The target was ClpS, the ATP-dependent Clp protease adapter protein from the Rhizobium/Agrobacterium group.

Target sequence: MADDTVIDPKTKSKPKLERPKLYKVILLNDDYTPREFVIMVLKAVFRMSEETGLRVMMTAHRLGSCVVVVCARDIAETKAKEATDLGKEAGFPLMFTTEPEE

Starting nanobody, numbered sequentially along the chain: QVQLQESGGGLVQPGGSLRLSCAASGSISSNNLMGWYRQTPGNQRELVATIIYDGRIYYADSLKGRFTISRENAENTVYLQMNSLKPEDTAIYYCKYLAFGFWESYSRYWGQGTQVTVSS

Computed backbone of the complex, before any changes:
Amino acid sequence: MADDTVIDPKTKSKPKLERPKLYKVILLNDDYTPREFVIMVLKAVFRMSEETGLRVMMTAHRLGSCVVVVCARDIAETKAKEATDLGKEAGFPLMFTTEPEE
Amino acid sequence: QVQLQESGGGLVQPGGSLRLSCAASGSISSNNLMGWYRQTPGNQRELVATIIYDGRIYYADSLKGRFTISRENAENTVYLQMNSLKPEDTAIYYCKYLAFGFWESYSRYWGQGTQVTVSS
């Protein structure tokens, strides 16, 4: 019937769609957790192959830490806690932390 | 899918010894950890000792030197030798089995517990 929308495309700014802020899960090195246990956790919680888990563990040993995965905050925090808790249950000081990706 | 059968608990005098055993059966994984926890009334279960399928061991610091964990992989059985027992060791001892798989897969199983009582 009536077309009263003549020209307004410039005044309609869409809300800026921000990508969700991503978080790193980081494996921290320690001198007490057995290598084989670290690899088992990496495989079970983070879906790594044995080869990838070994590389991550060796990197953490060499450099003090290693990024394991980058994902949404809730997932990163949940997986970091799950992996850290597996270490605690076994009596090891295994630690996974999270931090924002910049 | 894993069943745990504990045995070896009982009443013992201070300074005595007991040997606990826990046999796992069912769907046994090749990547596993077995261990012992204990619990006194009103407290959380505390870790006593763990042993990984490859023989690596952890002991709680307060128990180091008195308790020895070992495992027999062919029988999927873990043992806890407890020596120089003290009244403070009185607790229910639980066997734990932790299975690791691929693809975000791991499972926890607990035994029903065996009572250890150390009293004069």

All structures and shifts in binding described here were predicted by computation, and none was measured.

The first design made the changes F100Y+W103Y in the nanobody's CDR3, where F100 lay against target F37 and M40, and W103 against target R47. It came out behind the starting design in the prediction. The variant could not be placed reliably on ClpS, so there were no new contacts to read. A hydroxyl may have been unwelcome on the nonpolar F37 and M40 surface, but either change could have been responsible.

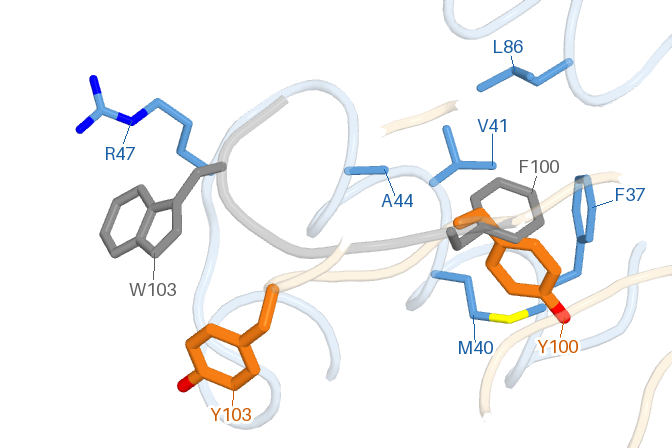
F100Y+W103Y laid onto the earlier pose, with old side chains in gray, new ones in orange and target residues, including F37, M40 and R47, in blue. Dashes in these pictures mark polar contacts in a single prediction; some don't hold up in repeat predictions, and the text doesn't count them.

L98H, also made on the starting baseline, replaced a CDR3 leucine that rested on target L86. The result was a predicted loss, with no trustworthy binding mode. Two leucines make a simple hydrophobic contact, and a polar imidazole was probably a poor substitute for one of them.

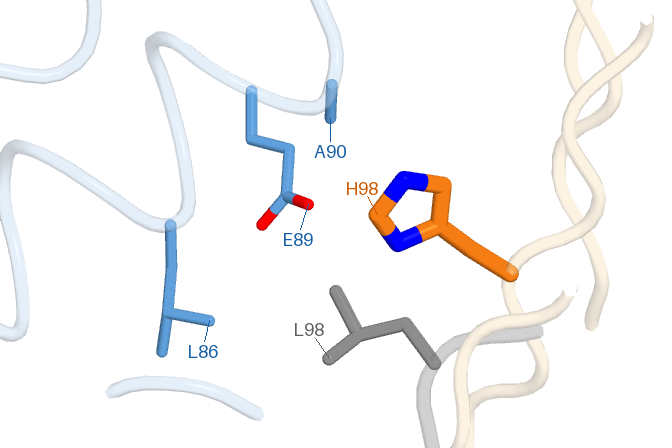
L98H beside target L86, E89 and A90.

Y106R changed another CDR3 residue that touched target L86. This design fell behind in the prediction, and its position on the target was uncertain. The likely cost was trading a broad aromatic face for a flexible, charged side chain next to a leucine.

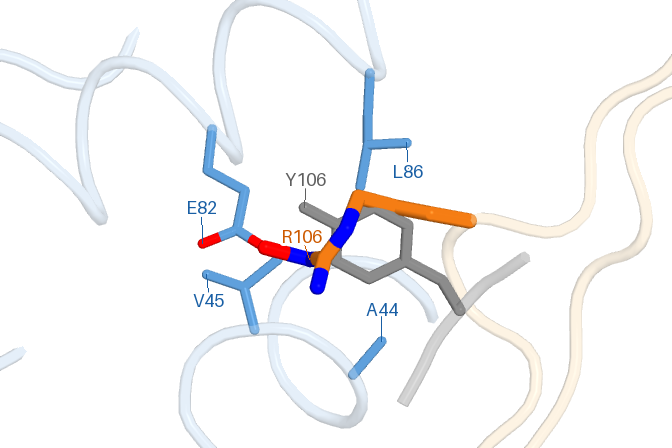
Y106R with target A44, V45, E82 and L86.

Y53T+E104I altered two loops. In CDR2, Y53 touched target M40, while in CDR3, E104 lay against target V45 and R47, formed a salt bridge with K79 and shared a backbone hydrogen bond with A44. The pair gave a predicted loss. No convincing complex emerged, and the effect of removing the ring could not be separated from that of removing the charge.

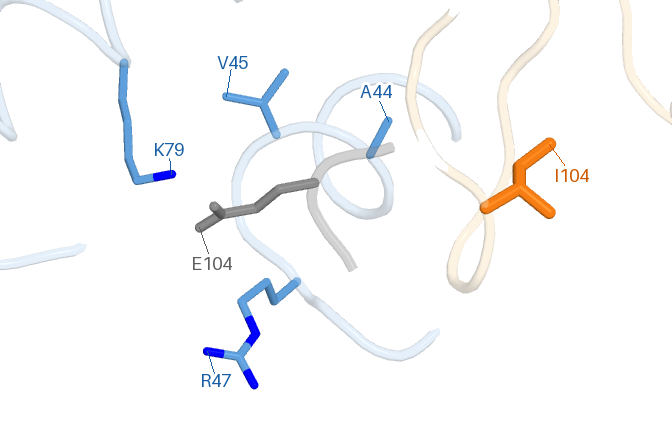
E104I laid onto the earlier pose, near target A44, V45, R47 and K79.

F100T exchanged the CDR3 ring that covered target F37 and M40 for a threonine. The prediction put it behind the baseline, again without a dependable pose. Since this change was made alone, it suggested that a short, partly polar side chain could not stand in for phenylalanine on that target helix.

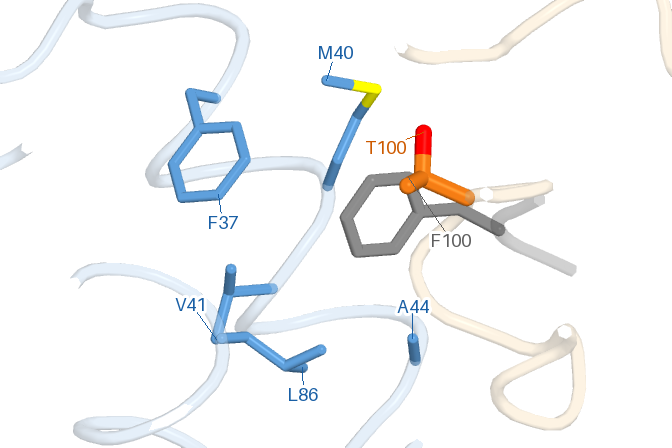
F100T superimposed on the earlier pose, with target F37, M40, V41, A44 and L86.

In CDR1, L33W enlarged a residue that sat against target A90. A predicted loss followed, and the nanobody's placement was unresolved. An indole may simply have needed more room than the leucine's site offered.

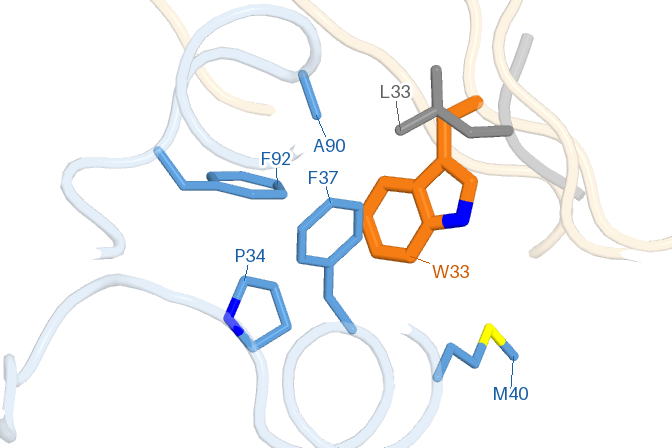
L33W among target P34, F37, M40, A90 and F92.

D54S changed a CDR2 aspartate whose carboxylate lay close to that of target E36. It came out ahead in the prediction and became the baseline. S54 formed a hydrogen bond with E36, so the likely explanation was that a repulsion had become an attraction. The interface also shifted elsewhere: binder F100 picked up target V41, binder Y53 left target M40, and binder E104 lost both its contact with target V45 and its backbone bond to A44.

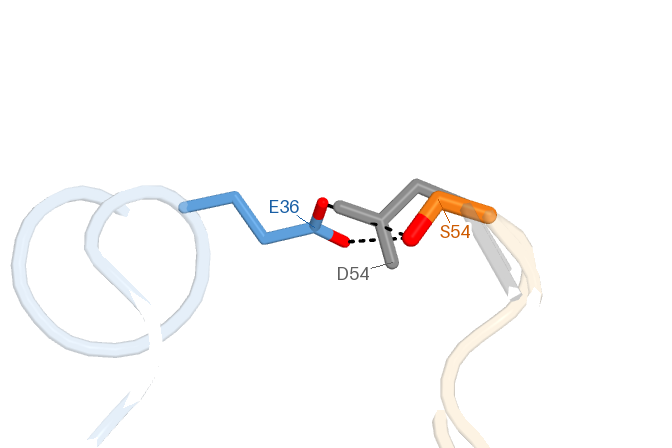
D54S next to target E36.

E104G removed a CDR3 side chain that, in the new baseline, lay along target R47 and formed a salt bridge with it. This was a predicted gain, and the change was kept. G104 only grazed target K43, A44, V45 and R47, so the contacts did not explain the result. An exposed salt bridge is often worth little, and glycine may have let the loop settle with less strain.

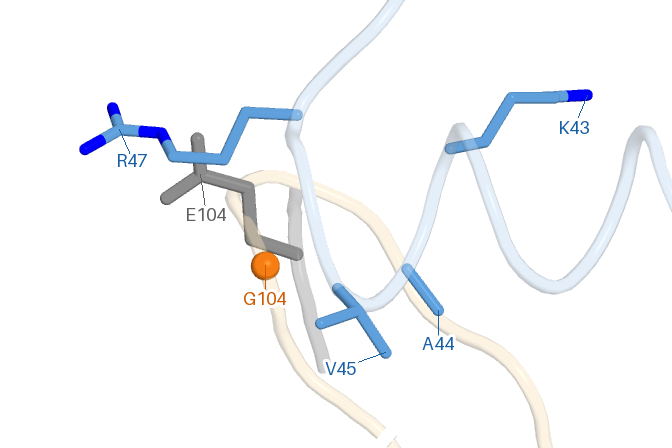
E104G with target K43, A44, V45 and R47.

S105Y+Y106H changed the adjacent CDR3 positions. S105 shared a backbone hydrogen bond with target A44, and Y106 now covered target A44, V45 and L86. The design came out behind in the prediction. Y105 kept the backbone bond, while H106 hydrogen-bonded to target E82 and touched E82 and L86, but no longer A44 or V45. Binder F100 also lost target V41. Reduced nonpolar coverage or added bulk at 105 could each have outweighed the new bond.

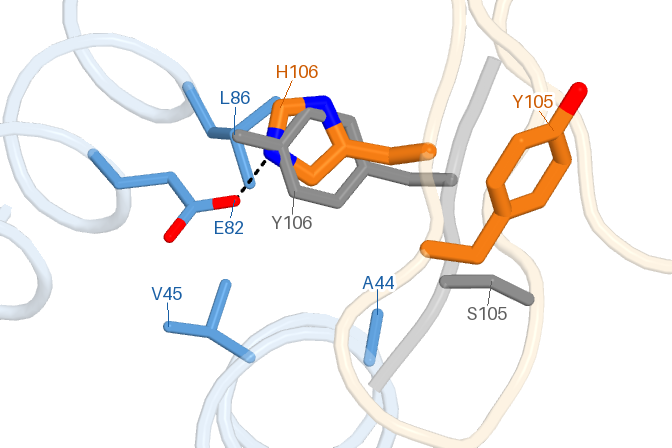
S105Y+Y106H facing target A44, V45, E82 and L86.

S105G took the side chain off the same serine, whose contact with target A44 ran through the backbone. The prediction showed a gain, and this design became the baseline. The backbone bond survived, although binder F100 slipped away from target V41. With no new contact to account for the gain, the plausible reading was that this stretch of CDR3 benefited from glycine's small size or its wider range of backbone angles.

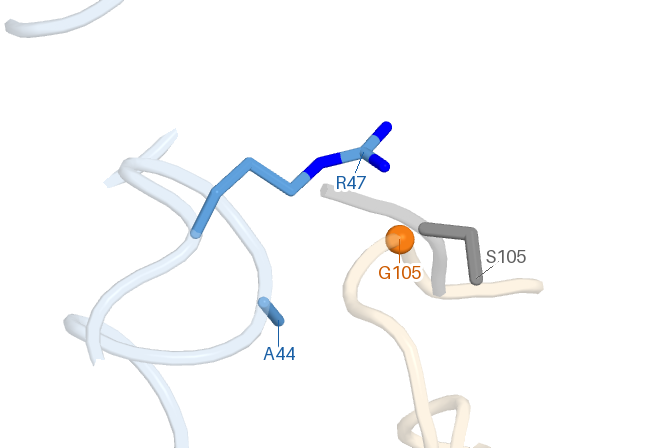
S105G near target A44 and R47.

G104T+G105N put side chains on both glycines. G104 had been brushing target K43, A44 and R47, and G105 held the backbone bond to A44. The predicted loss was large. T104 leaned on target R47 and binder F100 regained target V41, but N105 lost the hydrogen bond and scarcely reached A44. The pair may have distorted the loop enough to pull its backbone off the helix, though neither change could be blamed alone.

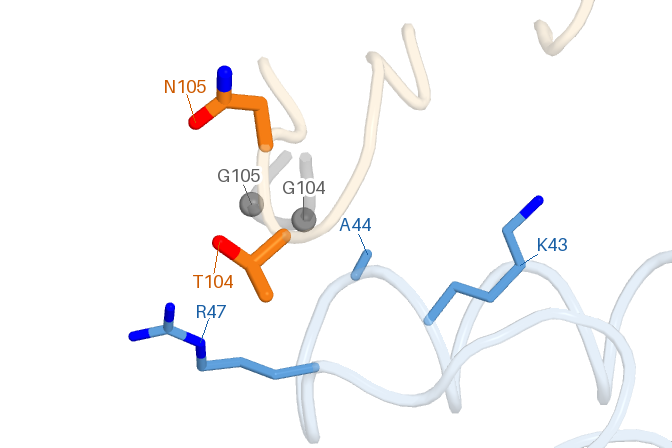
G104T+G105N with target K43, A44 and R47.

I52L moved the branch point of a CDR2 side chain nestled among target P34, E36, F37 and F92. Predicted binding was essentially unchanged, and the baseline kept isoleucine. L52 still touched P34, E36 and F37, though not F92. The site appeared to accept either shape of a medium-sized aliphatic residue.

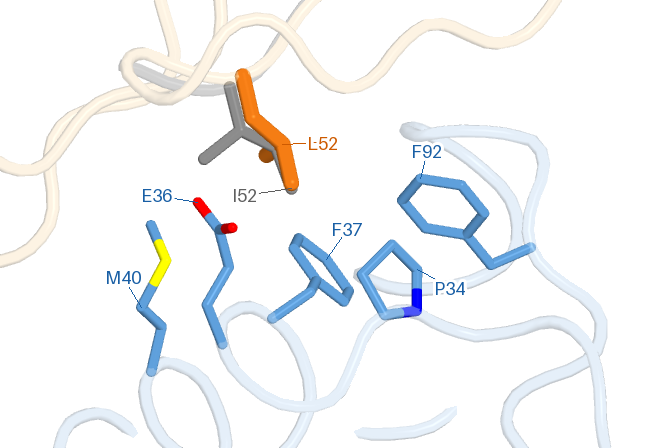
I52L among target P34, E36, F37, M40 and F92.

R108G removed a CDR3 arginine that lay against target E89 and paired with its charge. The design came out far behind in the prediction. G108 made no consistent contact with ClpS. Unlike the salt bridge given up at position 104, this one seemed to matter, perhaps because the arginine supplied both packing and charge at a well-defined site. Glycine may also have loosened the base of the loop.

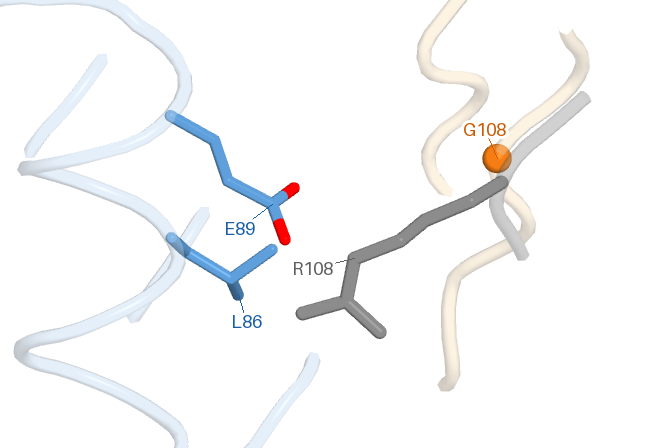
R108G beside target L86 and E89.

G105M placed a long side chain on the glycine whose backbone bonded to target A44. It brought a predicted loss. That bond persisted, binder G104 gained its own backbone bond to A44, and binder W103 settled against target R47, so the contacts alone did not explain the outcome. Glycine had now outperformed both serine and methionine here, consistent with a conformational cost for carrying a side chain.

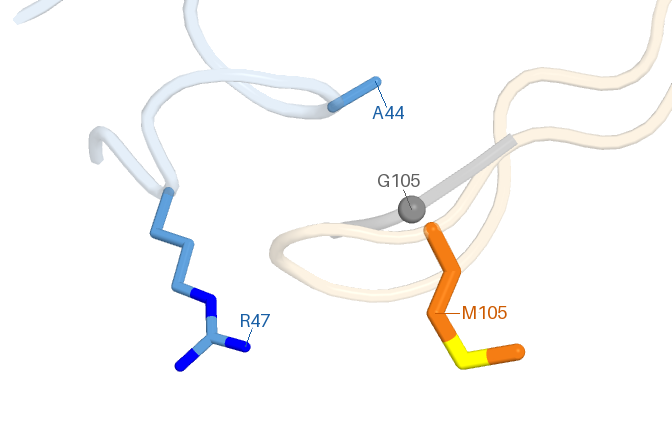
G105M near target A44 and R47.

F102E changed a CDR3 phenylalanine that had no regular partner on the target. It came out ahead in the prediction and was carried forward. E102 formed a salt bridge with target K43, while binder F100 regained target V41 and binder Y106 added a hydrogen bond to target E82. The gain probably came from turning an idle hydrophobic residue into a partner for a nearby lysine, with no existing contact sacrificed.

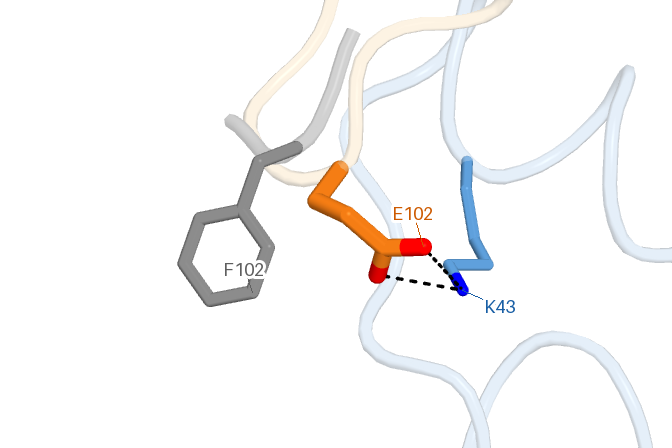
F102E next to target K43.

Y106E replaced the tyrosine that by then spanned target A44, V45, E82 and L86 and hydrogen-bonded to E82. The outcome was a predicted loss. E106 still touched E82 and L86, and binder F100 reached target L86, but the hydrogen bond and the coverage of A44 and V45 were gone. The new carboxylate also sat close to that of E82, probably creating the kind of repulsion that D54S had relieved elsewhere.

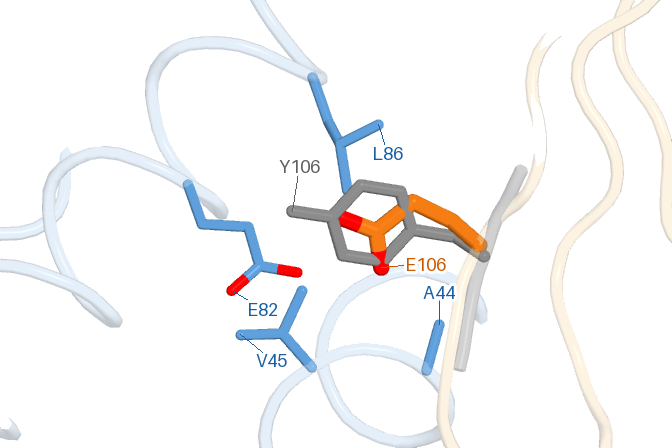
Y106E with target A44, V45, E82 and L86.

R56S+L98I combined changes in CDR2 and CDR3. R56 touched target P34 but no longer made its original salt bridge with E36, and L98 rested on target L86. Together they produced a predicted gain and became the baseline. S56 kept P34 and hydrogen-bonded to E36, while I98 stayed on L86. Binder F100 exchanged target V41 for L86, and binder L33 lost target F37. The new hydrogen bond, the repacking around L86 or both could have contributed.

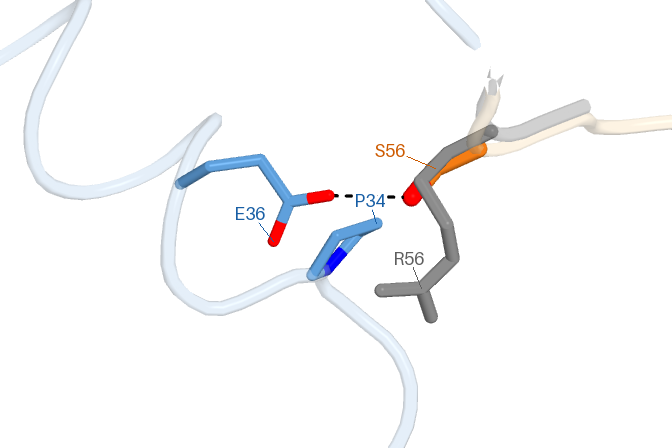
R56S beside target P34 and E36.

W103E changed a CDR3 tryptophan whose link to target R47 was now a hydrogen bond from its backbone. The design finished level with the baseline in the prediction and was not kept. E103 made the same bond and formed no salt bridge with the arginine. The side chain seemed to matter little here, as might be expected for a main-chain contact.

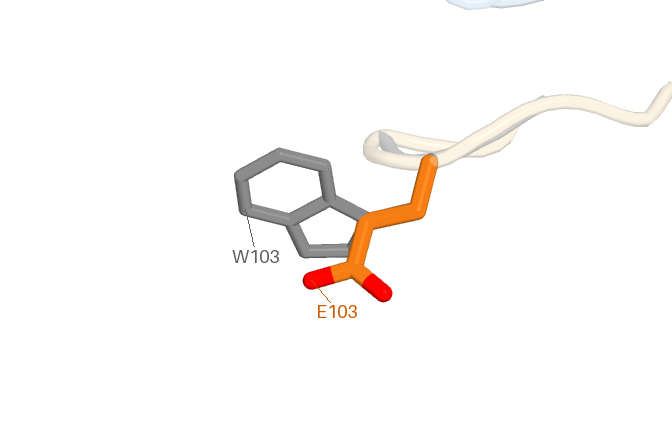
W103E, with no target residue near enough to be drawn.

Y58W+F100P altered two aromatic residues. Y58 in CDR2 lay over target G91 and F92, and F100 reached target F37, M40, A44 and L86. The prediction put this design far behind. W58 kept its neighbors and added a hydrogen bond to the G91 backbone, whereas P100 retained only A44, and binder Y106 lost its hold on target E82. The stripped hydrophobic contacts and proline's constraint on the loop made F100P the likelier cause, although it was not tested alone.

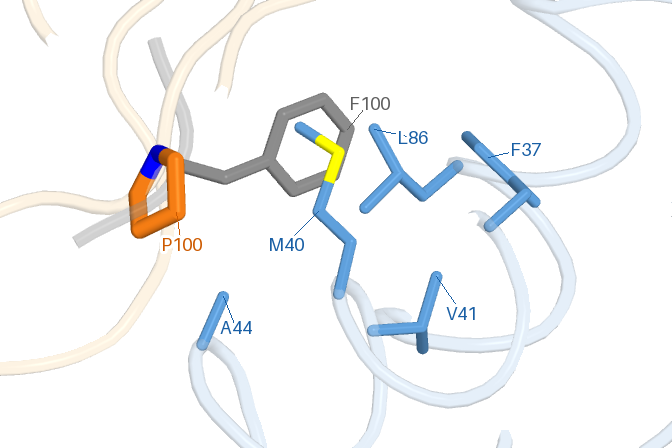
F100P with target F37, M40, V41, A44 and L86.

The best design overall carried D54S+R56S+L98I+F102E+E104G+S105G. It came out far ahead of the starting nanobody in the prediction, with a confidently modelled interface.

Final sequence: QVQLQESGGGLVQPGGSLRLSCAASGSISSNNLMGWYRQTPGNQRELVATIIYSGSIYYADSLKGRFTISRENAENTVYLQMNSLKPEDTAIYYCKYIAFGEWGGYSRYWGQGTQVTVSS

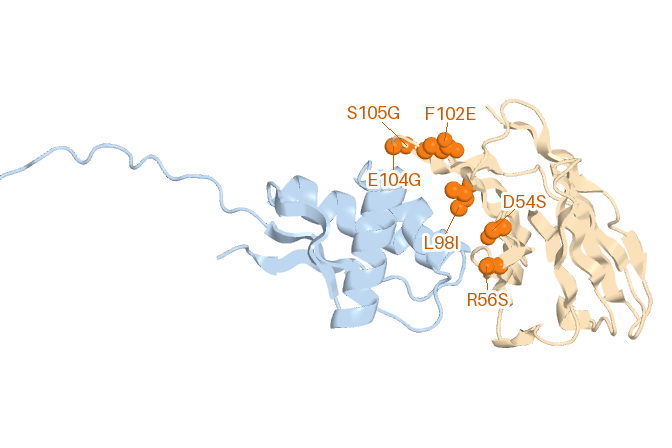
The whole final complex, with ClpS in pale blue, the nanobody in pale orange and the side chains that differ from the start as orange spheres.

Taken together, the predictions favored a binder that covered the nonpolar faces of the ClpS helices. Binder F100 spanned target F37, M40, A44 and L86, while binder Y106 covered target V45 and L86 and bonded to E82. Every design that replaced either ring fell behind. Medium-sized aliphatic residues suited binder positions 33, 52 and 98. Binder Y37, T50 and Y58 engaged the target stretch from E89 to F92, though their individual contributions were not tested.

Around that core, the predictions favored polar residues matched to the local charge. Target E89 was met by binder R108, which was very costly to remove, and by the untested K96. Target E36 was well served by small hydrogen-bonding residues at binder positions 54 and 56. Glutamate was favored at binder position 102, near target K43, although that salt bridge was not among the final model's contacts. Glycines did best at binder positions 104 and 105, where the backbone itself bonded to target K43 and A44.

The things to avoid, by these predictions, were acidic side chains facing target E36 or E82, tryptophan at binder position 33, histidine at 98, side chains on the glycine pair, and the loss of F100, Y106 or R108.